Researcher: The target is a DUF4913 domain-containing protein from Corynebacterium, with this sequence: MSEPQFPTVYEFVDRLILPMYGATGSRIRSVNWSARWWAHPEAVARLDSLWRRYEYLRVNEPATFLETFLRVHADYHMRQLMSESSVFADCRREDEPTLPLPSDPIKKKETR

The starting nanobody, numbered sequentially rather than by an antibody scheme, is: QVQLVESGGGVVQPGRSLRLSCAASGFTDSYDVMGWYRQAPGKQRELVASILNLLGLANYADSVKGRFTISRDNSKNTMYLQMNSLKPEDTAVYYCARYEPGYYRSRGSYTYWGQGTQVTVSS

The two are predicted to dock like this:
Amino acid sequence: MSEPQFPTVYEFVDRLILPMYGATGSRIRSVNWSARWWAHPEAVARLDSLWRRYEYLRVNEPATFLETFLRVHADYHMRQLMSESSVFADCRREDEPTLPLPSDPIKKKETR
Amino acid sequence: QVQLVESGGGVVQPGRSLRLSCAASGFTDSYDVMGWYRQAPGKQRELVASILNLLGLANYADSVKGRFTISRDNSKNTMYLQMNSLKPEDTAVYYCARYEPGYYRSRGSYTYWGQGTQVTVSS
């Protein structure tokens, strides 16, 4: 990666993503989002991937990079994170932790 | 208070390896990015590698890809930089850095720096 505009995913999210995907007025309170987004593995994974893509496109397609970034990459992941089925759907009022999907241990079978 | 202590620097011949360590203290969470920067004489400090702790995701400068590997041992709260196939242009002071997330509305991320460790690659 060339010298990044945003040194980390945290700067990238704070300075670009959060302002870009916000809402006006009281509608911000109804957005499916968590102020502790950085504590959720899915959110961090998607946003880190967006940060890397942003930095790549900025250097390699400087004239058109923002359109490609928004249309191809950012809108997809942000819609996933902000949808009614997302990890953030239960976080509108107060953050709730991500709980892993259940997985039972492999049961030992009795040997005949 | 957050403290970062680098070690493992030294003088080596081209083509050899070194492993840098950064021992971190003064925090209890895993919501950070740690990284290595380097500064050669007369040059600006540049990012070498970083690792996002929560997912173990690494990022590398183009000049070190395939030669350097960043890793983290959370049980020891220590970050490592394995530097293979060292070149004279890798000669620099290497600094450990830690970035913490900021709050969306109150402030940005925080950055803490170590004191640096010298790496010299010469015949």
């Amino acid at each position: 990666m060339s010298e990044p505009q945003f040194p980390t995913v945290y700067e990238f999210v704070d300075r670009l993503i959060l302002p870009m995907y916000g809402a006006t007025g009281s509608r911000i309170r109804s957005v499916n989002w968590s102020a502790r987004w950085w504590a959720h593995p899915e959110a961090v994974a998607r946003l880190d991937s967006l940060w890397r893509r942003y930095e790549y496109l900025r250097v390699n397609e400087p004239a058109t990079f923002l359109e490609t970034f928004l249309r191809v990459h950012a809108d997809y992941h942000m819609r996933q994170l902000m949808s009614e089925s997302s990890v953030f759907a239960d976080c509108r009022r107060e953050d709730e932790p991500t709980l892993p999907l259940p997985s039972d241990p492999i049961k030992k079978k009795e040997t005949r | 208070q957050v403290q970062l202590v680098e070690s493992g620097g030294g003088v080596v011949q081209p083509g050899r390896s070194l492993r840098l360590s950064c021992a971190a203290s003064g925090f209890t969470d895993s919501y950070d990015v740690m990284g290595w920067y380097r500064q050669a004489p007369g040059k600006q400090r540049e990012l070498v590698a970083s690792i996002l702790n929560l997912l173990g995701l690494a990022n590398y400068a183009d000049s070190v890809k395939g030669r350097f590997t960043i890793s983290r041992d959370n049980s020891k709260n220590t970050m490592y930089l394995q530097m293979n196939s060292l070149k004279p242009e890798d000669t620099a002071v290497y600094y450990c850095a830690r970035y913490e997330p900021g709050y969306y509305r109150s402030r940005g991320s925080y950055t803490y720096w170590g004191q640096g460790t010298q790496v010299t690659v010469s015949s």

Modeller: All the structures and binding outcomes here are computed predictions, not measurements.

Researcher: The first step is P101G, in the binder's CDR3. Is it worth keeping?

Modeller: No, predicted binding declines sharply. P101 rests against the target's Y10 and W38, and with glycine the binder cannot be placed reliably. Proline offers those aromatic rings a nonpolar surface and restricts its own backbone. Glycine gives up both properties, which may be why it fares so poorly.

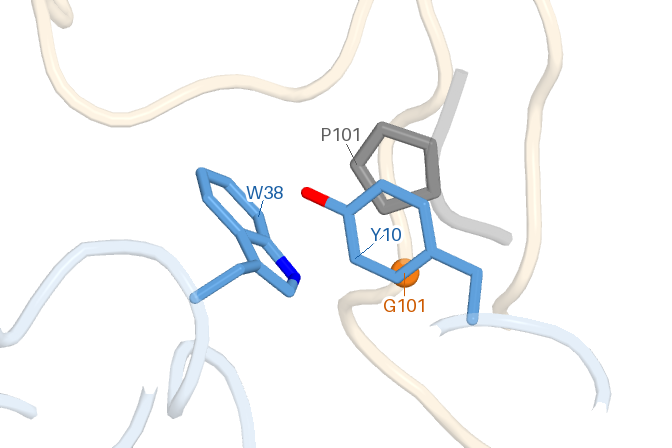
P101G beside target Y10 and W38, with the old residue in gray, the new one in orange and the target's residues in blue. Each close-up shows one of several predicted models, with close polar atoms joined by dashes; a bond that most other predictions lack is treated as absent in the text.

Researcher: Does Y31L, in CDR1, retain, exceed or fall short of the starting design's binding?

Modeller: It falls far short in the prediction. The binder's Y31 lies against target W38 and A39, and its backbone hydrogen-bonds to target Y10. The leucine variant has no dependable pose, which suggests that a hydrophobic side chain alone is not enough here.

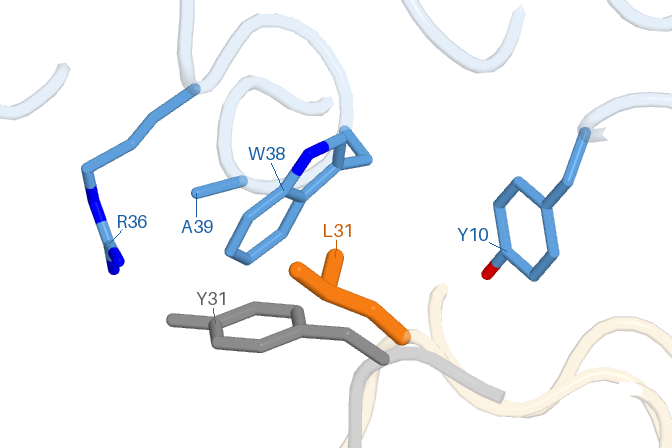
Y31L laid onto the earlier design's pose, with target Y10, R36, W38 and A39.

Researcher: What happens with Y31F, which keeps the ring?

Modeller: Modelled binding deteriorates badly, and the pose is again uncertain. Both replacements lack tyrosine's hydroxyl, so that group may matter. The contacts don't show why, since the hydrogen bond to target Y10 comes from the backbone.

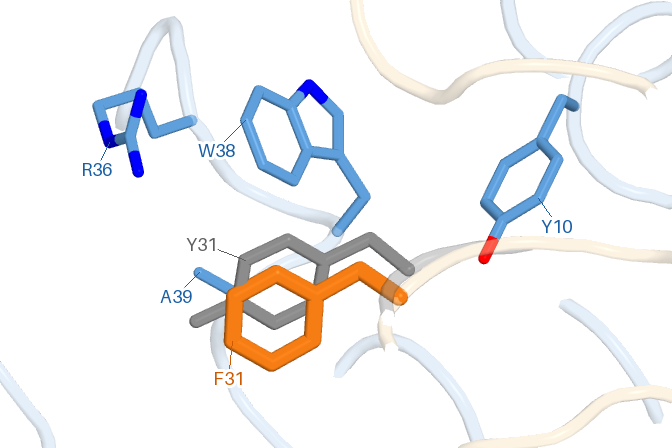
Y31F with target Y10, R36, W38 and A39.

Researcher: Do L52F in CDR2 and Y104F in CDR3 together make a weaker binder?

Modeller: Yes, a much weaker one is predicted, with no clear placement on the target. Beforehand, L52 sits against V44 and D48 on a target helix, while Y104 only grazes target D14. A rigid ring may fit that helix less well than leucine, or the hydroxyl at 104 may be missed. This step cannot separate the two.

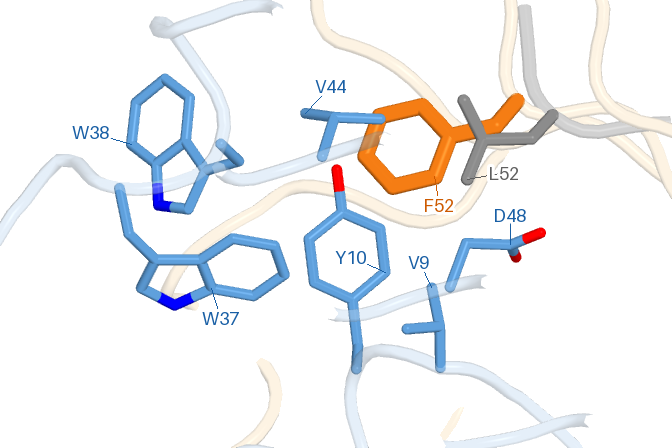
L52F with target V9, Y10, W37, W38, V44 and D48.

Researcher: Would P101F be worth adopting?

Modeller: No, computed binding drops steeply. Phenylalanine could in principle stack with target Y10 and W38, yet no convincing arrangement replaces proline's contacts with them. I infer that an aromatic surface cannot stand in for proline's compact, constrained ring.

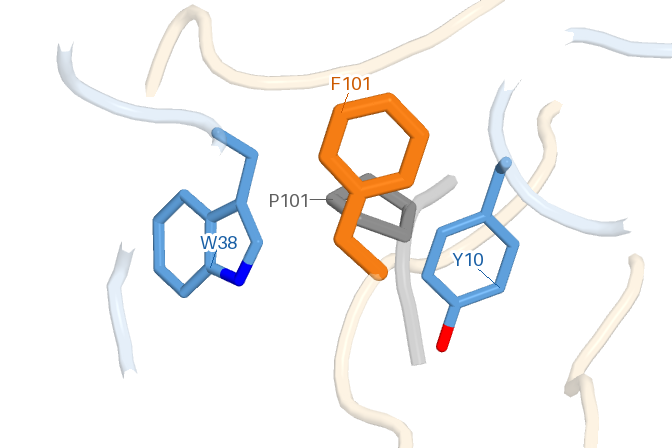
P101F with target Y10 and W38.

Researcher: How does P101A compare with the running best?

Modeller: It is predicted to fall far short. Alanine is small and nonpolar, but it offers target Y10 and W38 less surface and leaves the backbone freer. Either could explain why its pose is unresolved.

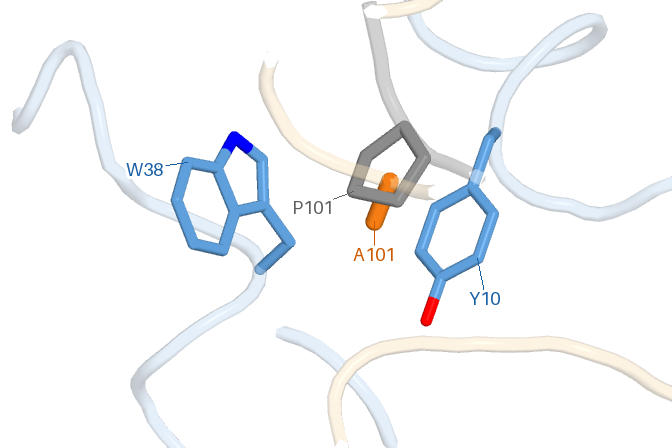
P101A with target Y10 and W38.

Researcher: What happens to binding when the binder carries P101N?

Modeller: It is expected to deteriorate greatly. Asparagine brings a polar amide where proline meets the target's two aromatic rings, and burying an amide without hydrogen-bond partners is generally costly. That is only an inference, as the new contacts are too uncertain to read.

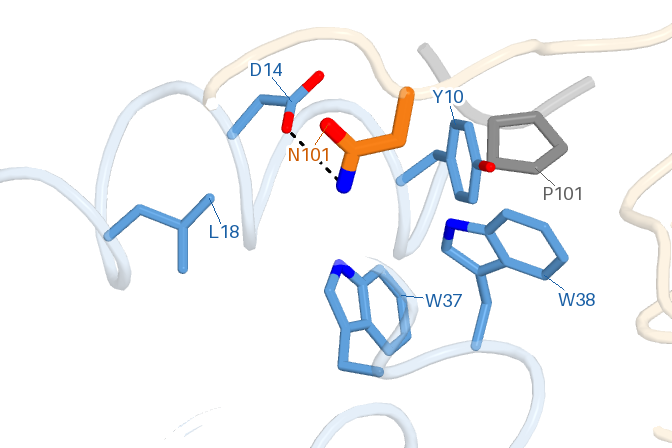
P101N with target Y10, D14, L18, W37 and W38.

Researcher: Does the longer amide of P101Q weaken binding?

Modeller: Yes, predicted binding is far weaker. The extra reach yields no trustworthy alternative to proline's packing on target Y10 and W38, plausibly because glutamine is both polar and flexible. The starting design remains the running best.

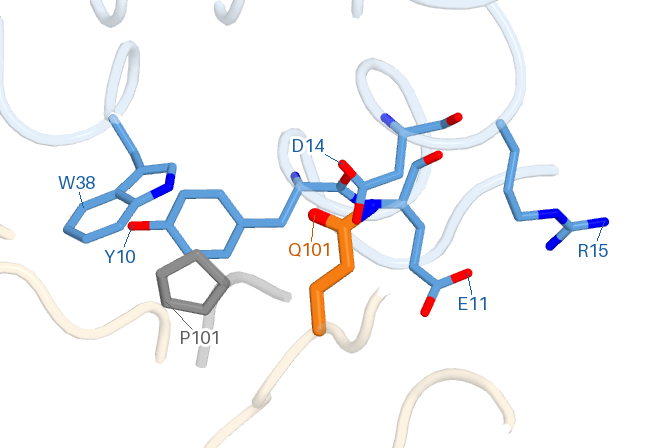
P101Q laid onto the earlier design's pose, with target Y10, E11, D14, R15 and W38.

Researcher: Is S30D, in CDR1, worth keeping?

Modeller: Yes, predicted binding improves greatly, and this becomes the running best. Neither serine nor aspartate makes a lasting contact with the target. Elsewhere, the binder's framework L47 gains packing against target P4, and the backbone of binder Y31 loses its hydrogen bond to target Y10. The added negative charge may alter the loop's shape or how the binder sits, but the contacts don't explain so large a gain.

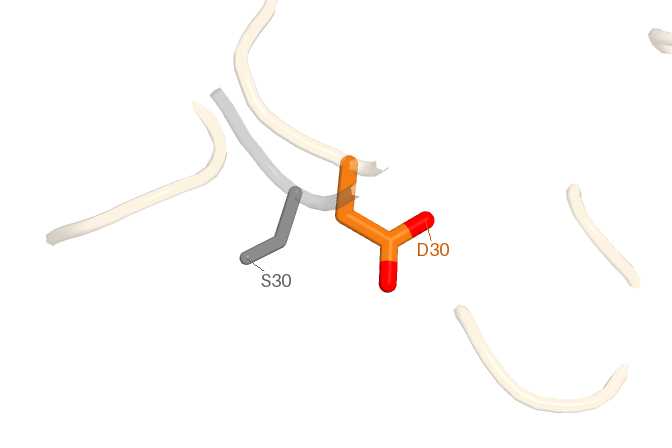
S30D, with no target residue near enough to be drawn.

Researcher: With S30D carried forward, does adding A58T in CDR2 and S106H in CDR3 retain, exceed or fall short of the running best's binding?

Modeller: It exceeds it in the prediction, and both substitutions are kept. Position 58 hydrogen-bonds to target R52 through its backbone, which threonine does just as alanine does. Position 106 has no consistent contact as either serine or histidine. The contacts leave the gain unexplained, and neither substitution can take the credit alone.

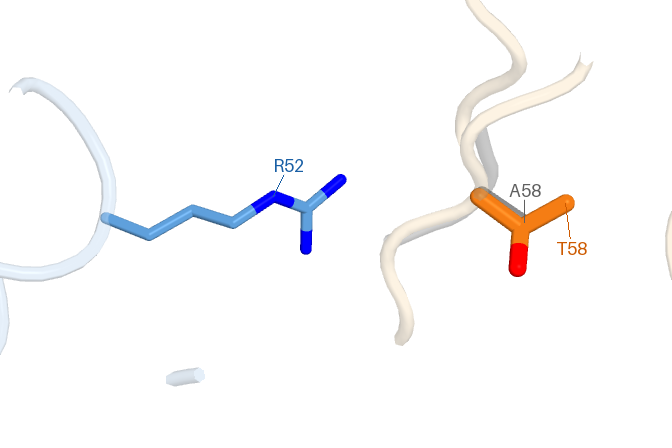
A58T with target R52.

Researcher: What happens when that design carries Y104L?

Modeller: Computed binding deteriorates sharply. Leucine, like tyrosine, only brushes target D14, but the binder's Y99 loses its packing against target P7. Tyrosine at 104 may help hold CDR3 in shape, so a light contact need not mean a side chain is dispensable.

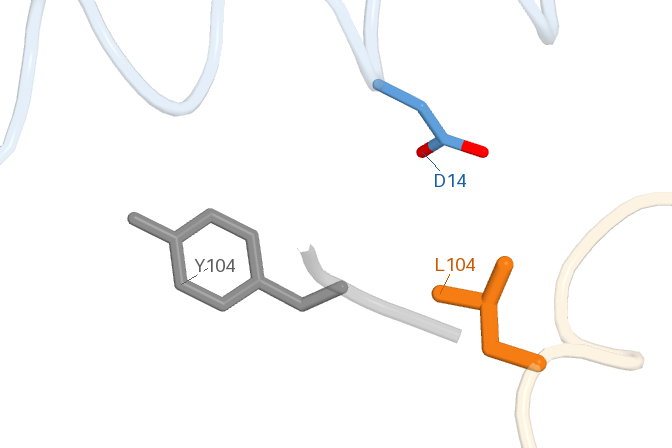
Y104L with target D14, the old binder laid onto the new pose.

Researcher: Does Y103H, next door, make the binder weaker?

Modeller: No, predicted binding is about the same. Either ring makes only glancing contact with target D14, so the interface seems to depend little on which is there. The running best keeps Y103.

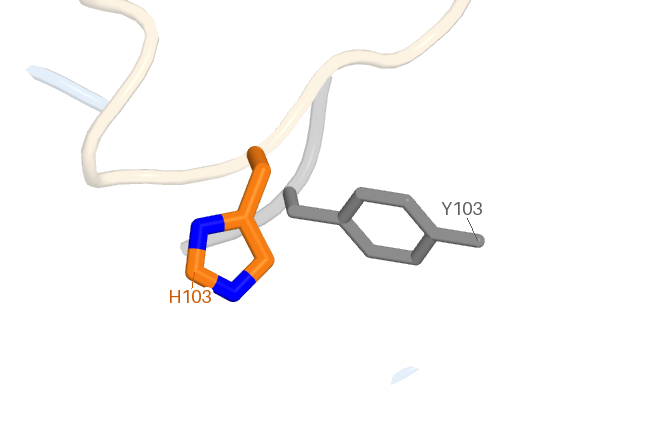
Y103H, with no target residue near enough to be drawn.

Researcher: Would P101I be worth adopting in this background?

Modeller: No, modelled binding declines steeply. Isoleucine keeps proline's contacts with target Y10 and W38 and adds target W37, while the binder's Y103 now reaches W38 too. More contact does not mean a better prediction here. Proline's particular shape, or its restraint on the loop, may count for more than added hydrophobic surface.

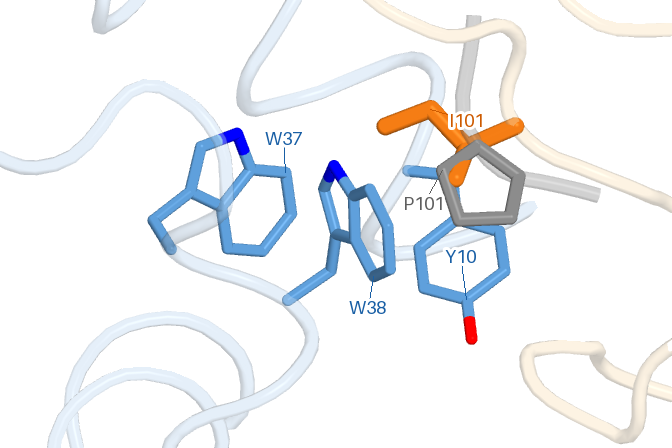
P101I with target Y10, W37 and W38.

Researcher: How does L52Y measure up to the running best?

Modeller: Its predicted binding falls far short. L52 now rests on target V44 alone, and with tyrosine the binder has no well-defined position. This substitution comes by itself, so it supports the idea that a bulky ring fits poorly against this helix. The earlier pair containing L52F is consistent with that.

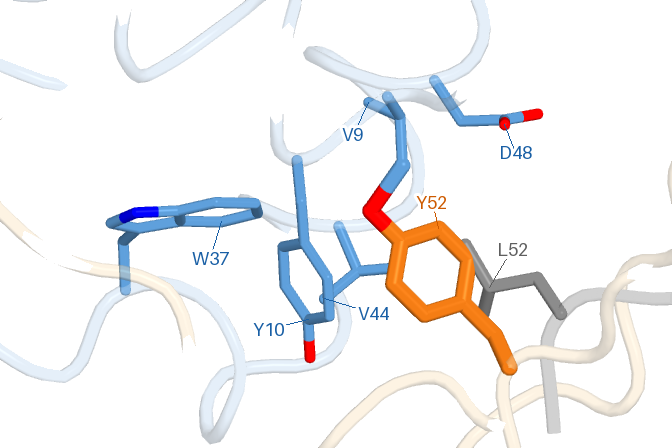
L52Y with target V9, Y10, W37, V44 and D48.

Researcher: What happens to binding with Y99F, in CDR3?

Modeller: It is predicted to improve, and the substitution joins the running best. Both rings lie against target P7 and T8. Removing the hydroxyl may spare the cost of partly burying a polar group while preserving the packing, though the unchanged partners don't establish that.

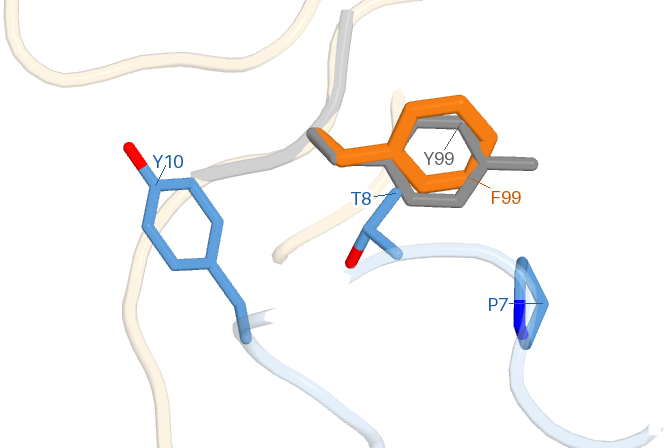
Y99F with target P7, T8 and Y10.

Researcher: Does P101V make that design a weaker binder?

Modeller: Yes, far weaker by prediction. Valine is close to proline in size and touches the same target residues, Y10 and W38, so the contacts don't account for the loss. Every replacement tried here lacks the ring that closes onto the backbone, which points to proline's geometry as the likely requirement.

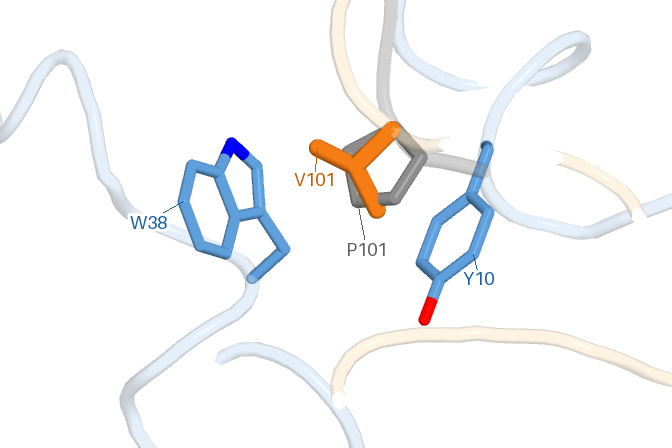
P101V with target Y10 and W38.

Researcher: Which design ranks highest overall?

Modeller: The one carrying S30D, A58T, Y99F and S106H. Its predicted binding is far better than the start's, and its interface is modelled with confidence. Its sequence is: QVQLVESGGGVVQPGRSLRLSCAASGFTDDYDVMGWYRQAPGKQRELVASILNLLGLTNYADSVKGRFTISRDNSKNTMYLQMNSLKPEDTAVYYCARFEPGYYRHRGSYTYWGQGTQVTVSS

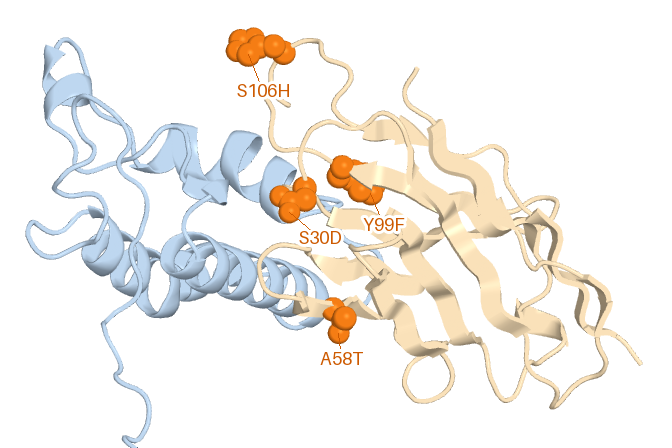
The whole final complex, with the target in pale blue, the binder in pale orange and the side chains changed by S30D, A58T, Y99F and S106H as orange spheres.

Researcher: What does this target want from a binder?

Modeller: The predictions favor closely fitted, largely nonpolar packing. Around the target's Y10 and W38, that means proline at binder position 101, touching both, and tyrosine at 31, against target W38 and A39. The binder's V33 covers target T8 and Y10, and phenylalanine is preferred to tyrosine at 99, against target P7 and T8. Tyrosine is also favored at 104, where in the final model it lies against target Y10, E11, D14 and R15, far more contact than it shows earlier. In CDR2, leucines 52, 54, 55 and 57 line the target helix from P41 to D48, though only 52 is varied here.

The hydrogen bonds mostly use the binder's backbone: D32 to target Y10, L47 to target E3, T58 to target R52, and Y104 and R105 to target D14. The binder's N59, Y60 and D62 hold the target's M1. The predictions also favor aspartate at 30, despite its lack of steady contact, and T58 with H106 as a pair, while histidine is tolerated at 103.

They disfavor every tested replacement of P101, even those that keep or add contacts, along with leucine or phenylalanine at 31, leucine at 104, and tyrosine, or possibly any aromatic ring, at 52.